# Antibody variants against the clock protein KaiB

An arginine projects from a helix of KaiB, a circadian clock protein from Longimicrobium, into the middle of an antibody's binding site. Its long side chain offers both a positive charge and a surface to pack against. The antibody is a designed Fv, a pair of heavy and light variable domains. All structures and binding outcomes here are computed, not measured.

Target: MHDSSGAAAPLRLRLYISGNAPNSLSAIRNLRVIAGEHLSGPYEIEVVDVVTDGVRAVHDRILVTPTLLLVDHPHVRVLGNLSDTARVLATILPHDQPHARS

Starting design: VH: QVQLQQSGPRLVRPSQTLSLTCAISGDSNPSKLALRSWIRQSPSRGLEWLGRTDNYVAWDDDYAVSVKSRITVNPDTSRNQFTLQLNSVTPEDTALYYCARPDDRLYRGGVGLDYWGQGTLVTVSS VL: QSALTQPASVSGSPGQSITISCTGTSSDVERLNRVSWYQQHPDKAPKVLLYEVSKRPSGVSSRFSGSKSGNTASLTISGLQAEDQADYHCSSGTVSIPYVFGGGTKLTVL

In silico complex, binder last:
Amino acid sequence: MHDSSGAAAPLRLRLYISGNAPNSLSAIRNLRVIAGEHLSGPYEIEVVDVVTDGVRAVHDRILVTPTLLLVDHPHVRVLGNLSDTARVLATILPHDQPHARS
Amino acid sequence: QVQLQQSGPRLVRPSQTLSLTCAISGDSNPSKLALRSWIRQSPSRGLEWLGRTDNYVAWDDDYAVSVKSRITVNPDTSRNQFTLQLNSVTPEDTALYYCARPDDRLYRGGVGLDYWGQGTLVTVSS
Amino acid sequence: QSALTQPASVSGSPGQSITISCTGTSSDVERLNRVSWYQQHPDKAPKVLLYEVSKRPSGVSSRFSGSKSGNTASLTISGLQAEDQADYHCSSGTVSIPYVFGGGTKLTVL
């Protein structure tokens, strides 16, 4: 592997969904596109279904689904089905290249 | 090491449904959004991508136009598997069927299919 | 459904360089930024050689290189070796665009 890999810590995303609700499925699809087409740095995505894991949802203070949050900056959130790509990117991209001191 | 292992019948009668299963092993932290695909290969058509799914759903544009009306790809996350169902088969569906998926680094711009199953030759004949 | 067009066969001698083309329609210019190349030996599943035109996965020899101009992507194999004799397939697609494969190219090493 060539040494262009001065690896940044990954952008860690968590998407809370509610079963197969239409907005939850749309958020999954939209996050797939956002991550695959628009993020250039390393990232990790976790999908949490509040129907099967309500304890985690309470811990993260999830009031509506779908909700996307940044794991390392959990106050940074996007509510809804993530259909406005530009708004989602404007919210999460400032954290795409985490620094040791930001 | 990630391995994809296929199972399913090798002989299917015309008008029936072809069903295949792909089991993924050796992946300690699989991405729930990585797209798992089915591909088939025949002498007359070469490699033909059929469809894909993540852990949750396949959308209409996750299917090849040529089979869209007859195909379903479904995840089974509890068994780390995904399935192909192709309805109303004809002898032209005779092919070597593969499942495949990218490395979990797909979302870092890697869109190649890094891991492939062993292939299942399915014959459709009466 | 549009297909990517590849030559049916190419040949070369050991040590030479050869190039295999993968041509889409004029509407495929953007999707060919996401072309992948696969090598397939007899009775084996395909193995990815390149993705996103020119990127090599870990473990793929630098003898394999890729480029794109307009609606044509190219795989170049330099320093041709006997084990390079195989079928080669191009594909394009992204997480939002359906995949499609080319017709495949049989490479014979003479």
């Amino acid at each position: 592997m060539h040494d262009s890999s001065g690896a940044a810590a990954p952008l860690r995303l968590r998407l809370y969904i509610s079963g197969n609700a239409p907005n939850s499925l749309s958020a999954i699809r939209n996050l797939r596109v956002i991550a695959g087409e628009h993020l250039s740095g390393p990232y990790e995505i976790e999908v949490v279904d509040v129907v099967t894991d309500g304890v985690r949802a309470v811990h993260d203070r999830i009031l509506v689904t779908p909700t996307l949050l940044l794991v390392d900056h959990p106050h940074v959130r996007v509510l809804g089905n993530l259909s406005d790509t530009a708004r989602v990117l404007a919210t999460i991209l400032p954290h795409d290249q985490p620094h040791a001191r930001s | 090491q990630v391995q994809l292992q296929q199972s399913g019948p090798r002989l299917v009668r015309p008008s029936q449904t072809l069903s295949l299963t792909c089991a993924i092993s050796g992946d300690s932290n699989p991405s729930k959004l990585a797209l798992r695909s089915w591909i088939r290969q025949s002498p007359s058509r070469g490699l033909e991508w059929l469809g894909r799914t993540d852990n949750y759903v396949a959308w209409d544009d996750d299917y090849a136009v040529s089979v869209k009306s007859r195909i379903t790809v479904n995840p089974d996350t509890s068994r780390n598997q995904f399935t192909l169902q192709l309805n109303s088969v004809t002898p032209e569906d005779t092919a070597l069927y593969y499942c495949a998926r990218p490395d979990d680094r797909l979302y870092r711009g890697g869109v190649g299919l890094d891991y492939w199953g062993q292939g299942t030759l399915v014959t459709v004949s009466s | 459904q549009s297909a990517l067009t590849q030559p049916a066969s190419v040949s070369g001698s050991p040590g030479q360089s050869i190039t295999i083309s993968c041509t889409g329609t004029s509407s495929d210019v953007e999707r060919l930024n996401r072309v992948s190349w696969y090598q397939q030996h007899p009775d084996k599943a395909p193995k990815v050689l390149l993705y996103e035109v020119s990127k090599r996965p870990s473990g793929v020899s630098s003898r394999f290189s890729g480029s794109k101009s307009g609606n044509t992507a190219s795989l170049t194999i330099s320093g041709l070796q006997a084990e390079d004799q195989a079928d080669y397939h191009c594909s394009s697609g992204t997480v939002s665009i359906p995949y499609v494969f080319g017709g495949g190219t049989k490479l014979t090493v003479l």

Numbering is sequential along each chain and follows no antibody scheme. Antibody residues are marked heavy or light, and unmarked residues belong to KaiB.

The arginine is R32. At the start, heavy L33, heavy L35 and light V95 rest against it, heavy D62 forms a salt bridge with it, and heavy R52 puts a like charge nearby. Heavy Y56 covers a hydrophobic patch of I17, I28 and V47. Each candidate is made from the best design so far, the template, and compared with it. Changes carry forward only when a candidate becomes the template.

1. The heavy chain takes S to N at position 31 in CDR-H1, with R to N at 108 and G to S at 110 in CDR-H3. Of the old residues, only heavy R108 reaches KaiB, grazing G41 and Y43. The result is a predicted gain, and this becomes the template. Heavy N31 brushes I45 and heavy N108 brushes Y43, contacts too faint to explain the improvement.

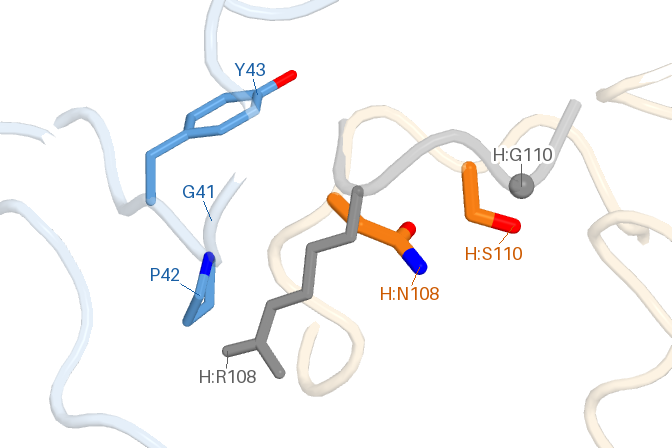
Heavy R to N at 108 and G to S at 110 near G41, P42 and Y43, with old side chains gray, new ones orange and target residues blue. Dashes in these pictures mark polar contacts in a single prediction; the description keeps to bonds found in a majority of the models.

2. Heavy N to A at position 108 joins two light changes in CDR-L3, T to K at 94 and V to R at 95. Heavy N108 skims Y43, light V95 leans on R32, and light T94 has no steady partner. The candidate underperforms badly in silico. Heavy A108 meets Y43, light K94 pairs with E37, and light R95 lies against R32 and G36 in a shifted pose. Bringing two arginines together may cost more than the new contacts return.

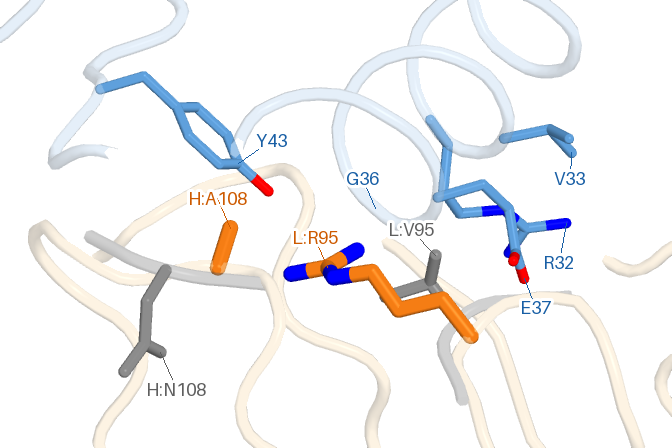
Light V to R at 95 and heavy N to A at 108, with R32, G36, E37 and Y43.

3. Heavy Y to H at position 107 comes with light Y to T at 51 and S to K at 96. Heavy Y107 grazes Y43 and E44, light S96 sits against V33, and light Y51 makes no lasting contact. This candidate is predicted to bind more tightly and becomes the template. Heavy H107 rests on P42, and light K96 spans V33 and E37. Elsewhere, heavy N31 gains a backbone hydrogen bond with V47, heavy K32 a salt bridge with E44, and heavy L33 contact with I28. Better seating of CDR-H1 along KaiB's strand may be the reason, though no single change can be credited.

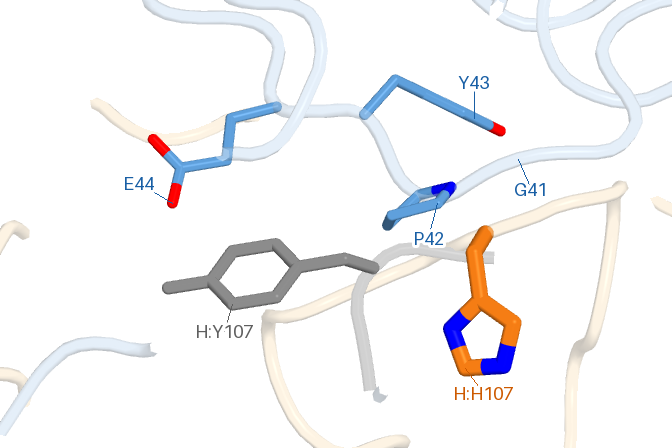
Heavy Y to H at 107, beside P42, Y43 and E44.

4. The changes are heavy R to E at position 105, heavy H to F at 107 and light E to K at 30. Only heavy H107 has a steady partner, P42. Together they are expected to hurt. Heavy F107 contacts R32, Y43 and I45 and makes a backbone hydrogen bond to Y43, while light K30 grazes E37. These contacts do not explain the loss.

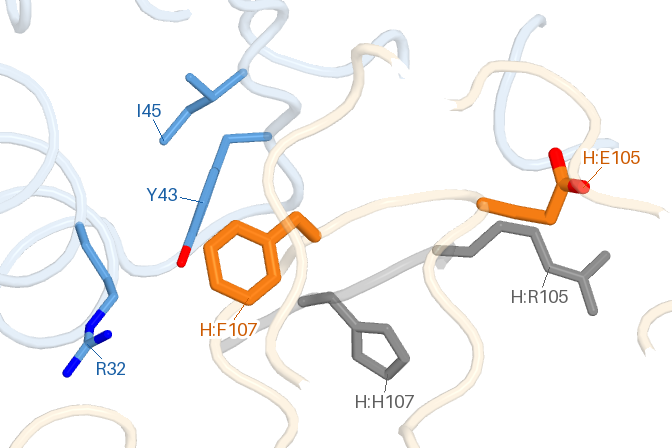
Heavy H to F at 107 and R to E at 105, with R32, Y43 and I45, the old binder overlaid on the new pose.

5. Heavy W to D at position 59 in CDR-H2 accompanies heavy N to H at 108 and light V to Y at 95. Heavy W59 lies on R29, heavy N108 skims the L39 loop, and light V95 touches R32 and G36. A large predicted loss follows. Heavy D59 pairs with R29, heavy H108 bonds to the L39 backbone, and light Y95 meets G36 and E37. However, the pose shifts and CDR-H1 loses its bonds to E44, I45 and V47, which probably outweighs those additions.

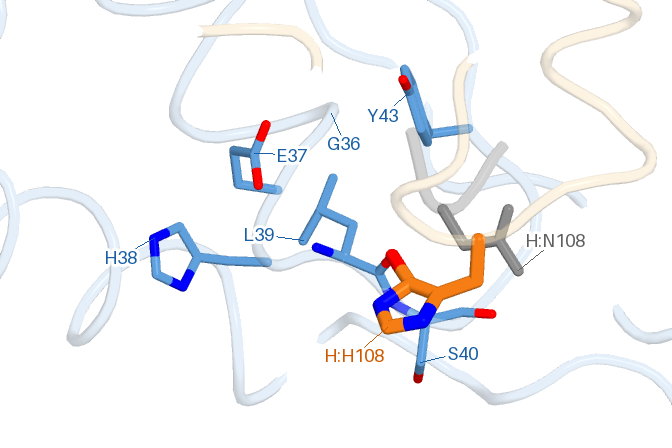
Heavy N to H at 108, near L39, S40 and Y43.

6. This candidate carries heavy L to F at position 33, heavy G to T at 109 and light E to R at 30. Heavy L33 nestles among I28, R32 and I45, bonding backbone to backbone with I45, while the others contribute little contact. It is predicted to bind far more weakly. Heavy F33 moves onto I17, I28 and V47, the pose shifts, and the bonds to E44 and V47 vanish. The ring may be too bulky for leucine's place.

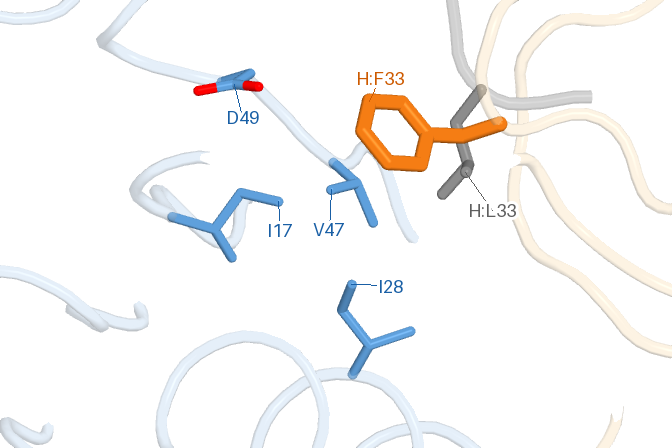
Heavy L to F at 33, with I17, I28 and V47, the old binder overlaid on the new pose.

7. The heavy chain takes N to K at position 29, K to L at 32 and W to Y at 59. The old residues respectively graze E46, pair with E44 and cover R29. The set is predicted to be very damaging. Heavy Y59 keeps R29 and bonds to the L25 backbone, but the other two lose touch, and CDR-H1's backbone bonds disappear. Removing the salt bridge plausibly loosens that loop.

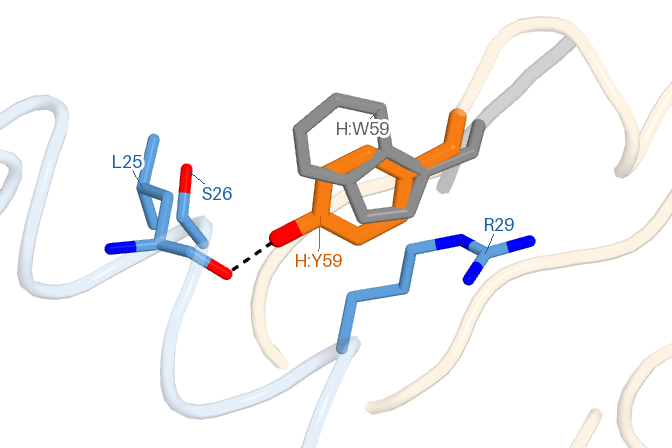
Heavy W to Y at 59, beside L25, S26 and R29.

8. Heavy D to F at position 54 is combined with light T to H at 94 and K to H at 96. Heavy D54 forms a salt bridge with R32, light K96 touches V33 and E37, and light T94 is unengaged. In silico, this underperforms by a wide margin. Light H96 hydrogen-bonds to E37, but heavy F54 finds no partner and the pose shifts. Depriving R32 of a countercharge is a likely cause.

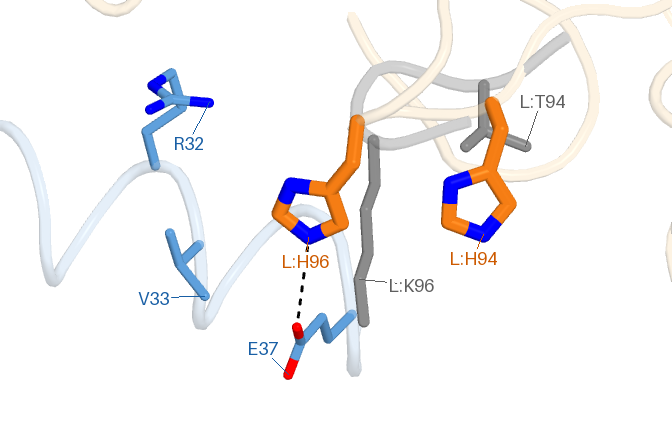
Light K to H at 96 and T to H at 94, with R32, V33 and E37, the old binder overlaid on the new pose.

9. The heavy changes are K to E at position 32, W to S at 59 and R to Q at 105. Heavy K32 pairs with E44, heavy W59 covers R29, and heavy R105 has no steady contact. Binding is predicted to weaken. Heavy E32 now faces the like-charged E44, heavy S59 only skims R29 and R32, and heavy D61 loses its salt bridge with R29. Repulsion and thinner packing may both contribute.

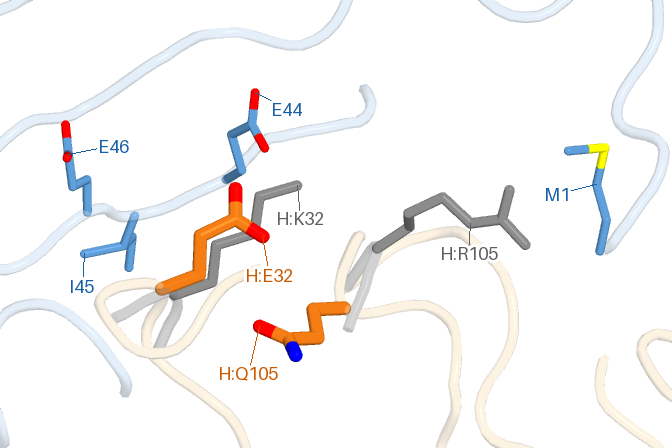
Heavy K to E at 32 and R to Q at 105, with E44, I45 and E46.

10. Heavy N to K at position 29 and N to R at 108 join light T to G at 94. The asparagines lightly touch E46 and the L39 loop respectively, and the threonine has no partner. The predicted loss is large. Heavy R108 settles on L39 and S40, and heavy K29 takes over E44 from heavy K32. The pose shifts and the backbone bonds to I45 and V47 break, suggesting that it matters which lysine supplies the salt bridge.

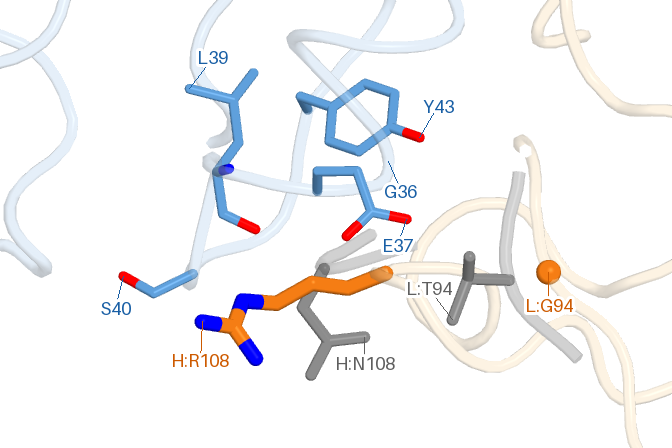
Heavy N to R at 108 and light T to G at 94, with E37, L39 and S40.

11. The heavy chain takes D to W at positions 54 and 61, and N to F at 108. The aspartates pair with R32 and R29 respectively, and the asparagine skims the L39 loop. These changes are expected to hurt severely. No reliable pose emerges, so new contacts cannot be read, but stripping acidic partners from both arginines is a plausible cause.

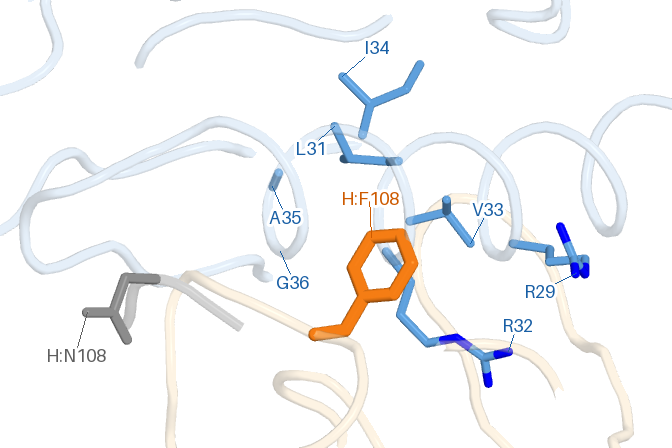
Heavy N to F at 108, with R29, R32 and G36, the variant overlaid on the template's pose.

12. Heavy L to I at position 106 and H to I at 107 come with light T to S at 94. Heavy L106 grazes Y43, heavy H107 rests on P42, and light T94 is unengaged. Much weaker binding is predicted. Heavy I107 moves onto Y43, while CDR-H1 loses contacts with I28, E44 and V47. Branched side chains in CDR-H3 may disturb how the neighboring loop sits.

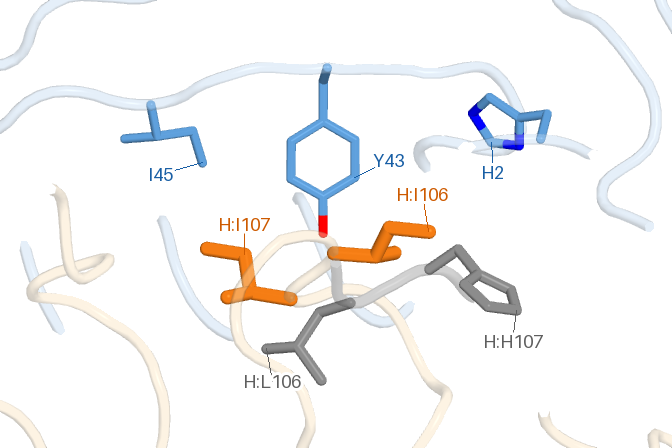
Heavy H to I at 107 and L to I at 106, with Y43 and I45, the old binder overlaid on the new pose.

13. The heavy changes are W to L at position 59, H to Y at 107 and S to G at 110, the latter two restoring starting residues. Heavy W59 touches R29, heavy H107 touches P42, and heavy S110 has no partner. The combination is predicted to be advantageous and becomes the template. Heavy L59 reaches both R29 and R32, and heavy Y107 covers P42 and Y43. Heavy Y56 gains I17 and heavy V57 gains L25 and R29, packing that may outweigh the lost salt bridge between heavy D61 and R29.

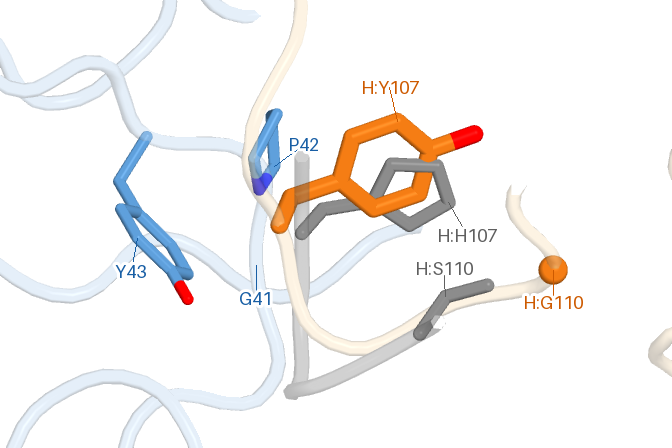
Heavy H to Y at 107 and S to G at 110, near G41, P42 and Y43.

14. Heavy L to Y at position 33 and L to N at 59 accompany light V to Y at 95. Heavy L33 holds I28 and I45, heavy L59 lies on R29 and R32, and light V95 grazes R32, G36 and Y43. The candidate falls far short in silico. It docks differently, with heavy Y33 on I17 and I28, light Y95 on R32 and V33, and heavy N59 hardly reaching R29. As in candidate 6, a ring at heavy 33 may fit poorly.

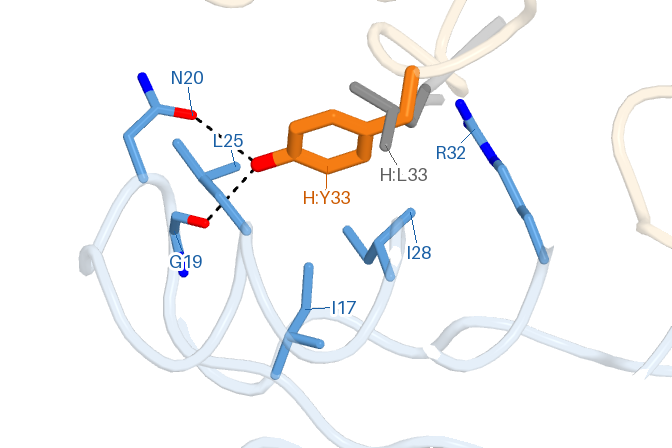
Heavy L to Y at 33, with I17, I28 and R32, the old binder overlaid on the new pose.

15. The heavy chain takes N to S at position 31, D to L at 54 and Y to E at 56. The old residues respectively bond to V47, pair with R32 and cover the hydrophobic patch. The outcome is a steep predicted loss. In a shifted pose, heavy S31 loses contact, heavy L54 touches R32 without balancing its charge, and heavy E56 merely brushes N20. Glutamate probably suits the patch poorly, though its effect is not isolated.

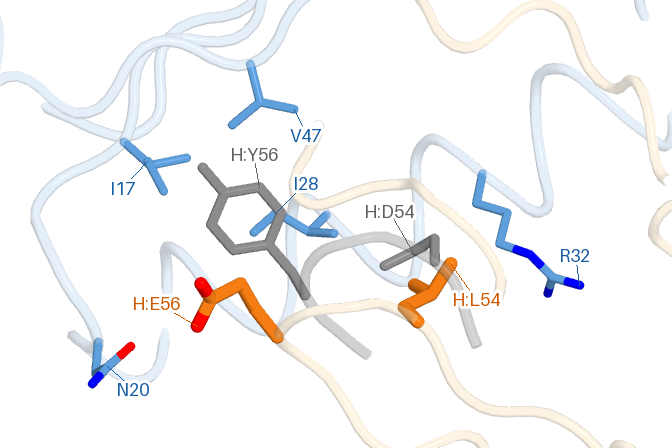
Heavy Y to E at 56 and D to L at 54, with I17, N20, I28, R32 and V47.

16. The heavy changes are N to Y at position 31, V to Q at 57 and N to V at 108. Heavy N31 and heavy N108 bond to the backbones of V47 and L39, while heavy V57 touches L25 and R29 and makes a backbone hydrogen bond to R32. This set is predicted to be highly damaging. Its placement is too uncertain to interpret, though disturbing several anchors at once could be responsible.

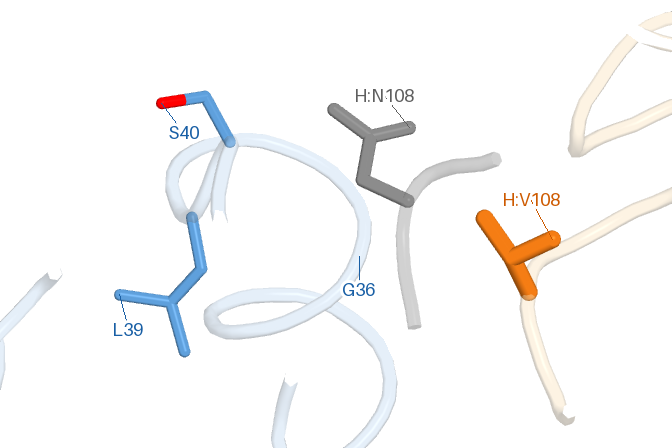
Heavy N to V at 108, with G36, L39 and S40, the variant overlaid on the template's pose.

17. The heavy chain takes Y to M at position 56, Y to V at 107 and N to V at 108. Heavy Y56 covers the hydrophobic patch, heavy Y107 lies on P42 and Y43, and heavy N108 bonds to L39. The candidate greatly underperforms in silico. It adopts another pose, with heavy M56 on I28 and R29 and both valines near I45. The smaller valines may be unable to hold KaiB's loop.

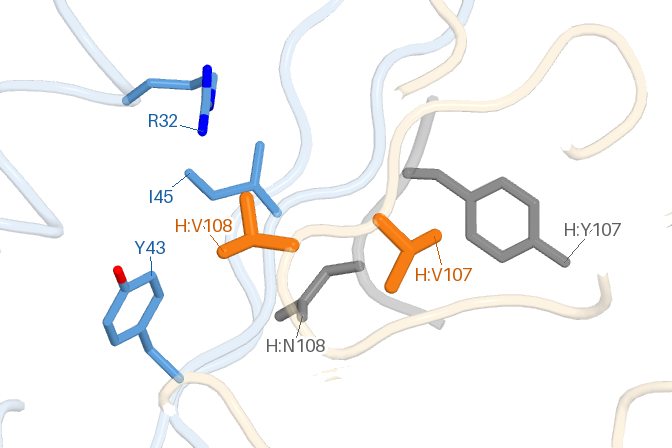
Heavy N to V at 108 and Y to V at 107, with R32, Y43 and I45, the old binder overlaid on the new pose.

The best design overall is candidate 13, which builds on candidates 1 and 3. Its interface is confidently modelled, and it is predicted to bind far more tightly than the start. Its net changes are heavy S to N at 31, W to L at 59 and R to N at 108, plus light Y to T at 51 and S to K at 96.

Final design: VH: QVQLQQSGPRLVRPSQTLSLTCAISGDSNPNKLALRSWIRQSPSRGLEWLGRTDNYVALDDDYAVSVKSRITVNPDTSRNQFTLQLNSVTPEDTALYYCARPDDRLYNGGVGLDYWGQGTLVTVSS VL: QSALTQPASVSGSPGQSITISCTGTSSDVERLNRVSWYQQHPDKAPKVLLTEVSKRPSGVSSRFSGSKSGNTASLTISGLQAEDQADYHCSSGTVKIPYVFGGGTKLTVL

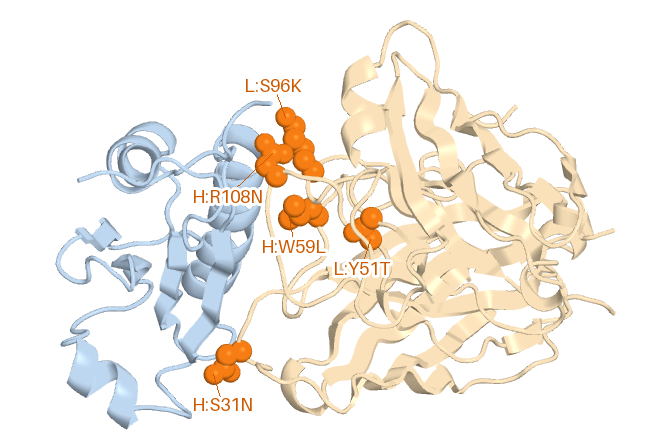
The final complex, with KaiB pale blue, the antibody pale orange and side chains that differ from the start as orange spheres.

Because the changes came in groups, preferences at single positions remain inferences. Along KaiB's strand, the predictions favor backbone bonds from heavy N31 to V47 and heavy L33 to I45, with a lysine at heavy 32 facing E44. Around the helix, they favor aspartates at heavy 54 and 62 for R32, tyrosine at heavy 56 over the hydrophobic patch, and aliphatic side chains at heavy 57 and 59 against R29. Tyrosine at heavy 107 suits P42 and Y43, asparagine at heavy 108 bonds to the L39 backbone, and light K96 rests on E37.

The predictions argue against aromatic rings at heavy 33, hydrophobic replacements at heavy 54, acids at heavy 32 or 56, small polar residues at heavy 59 and bulky ones at light 95. Above all, they favor keeping CDR-H1 seated on the strand: whenever its backbone bonds are lost, new contacts elsewhere fail to make up the difference.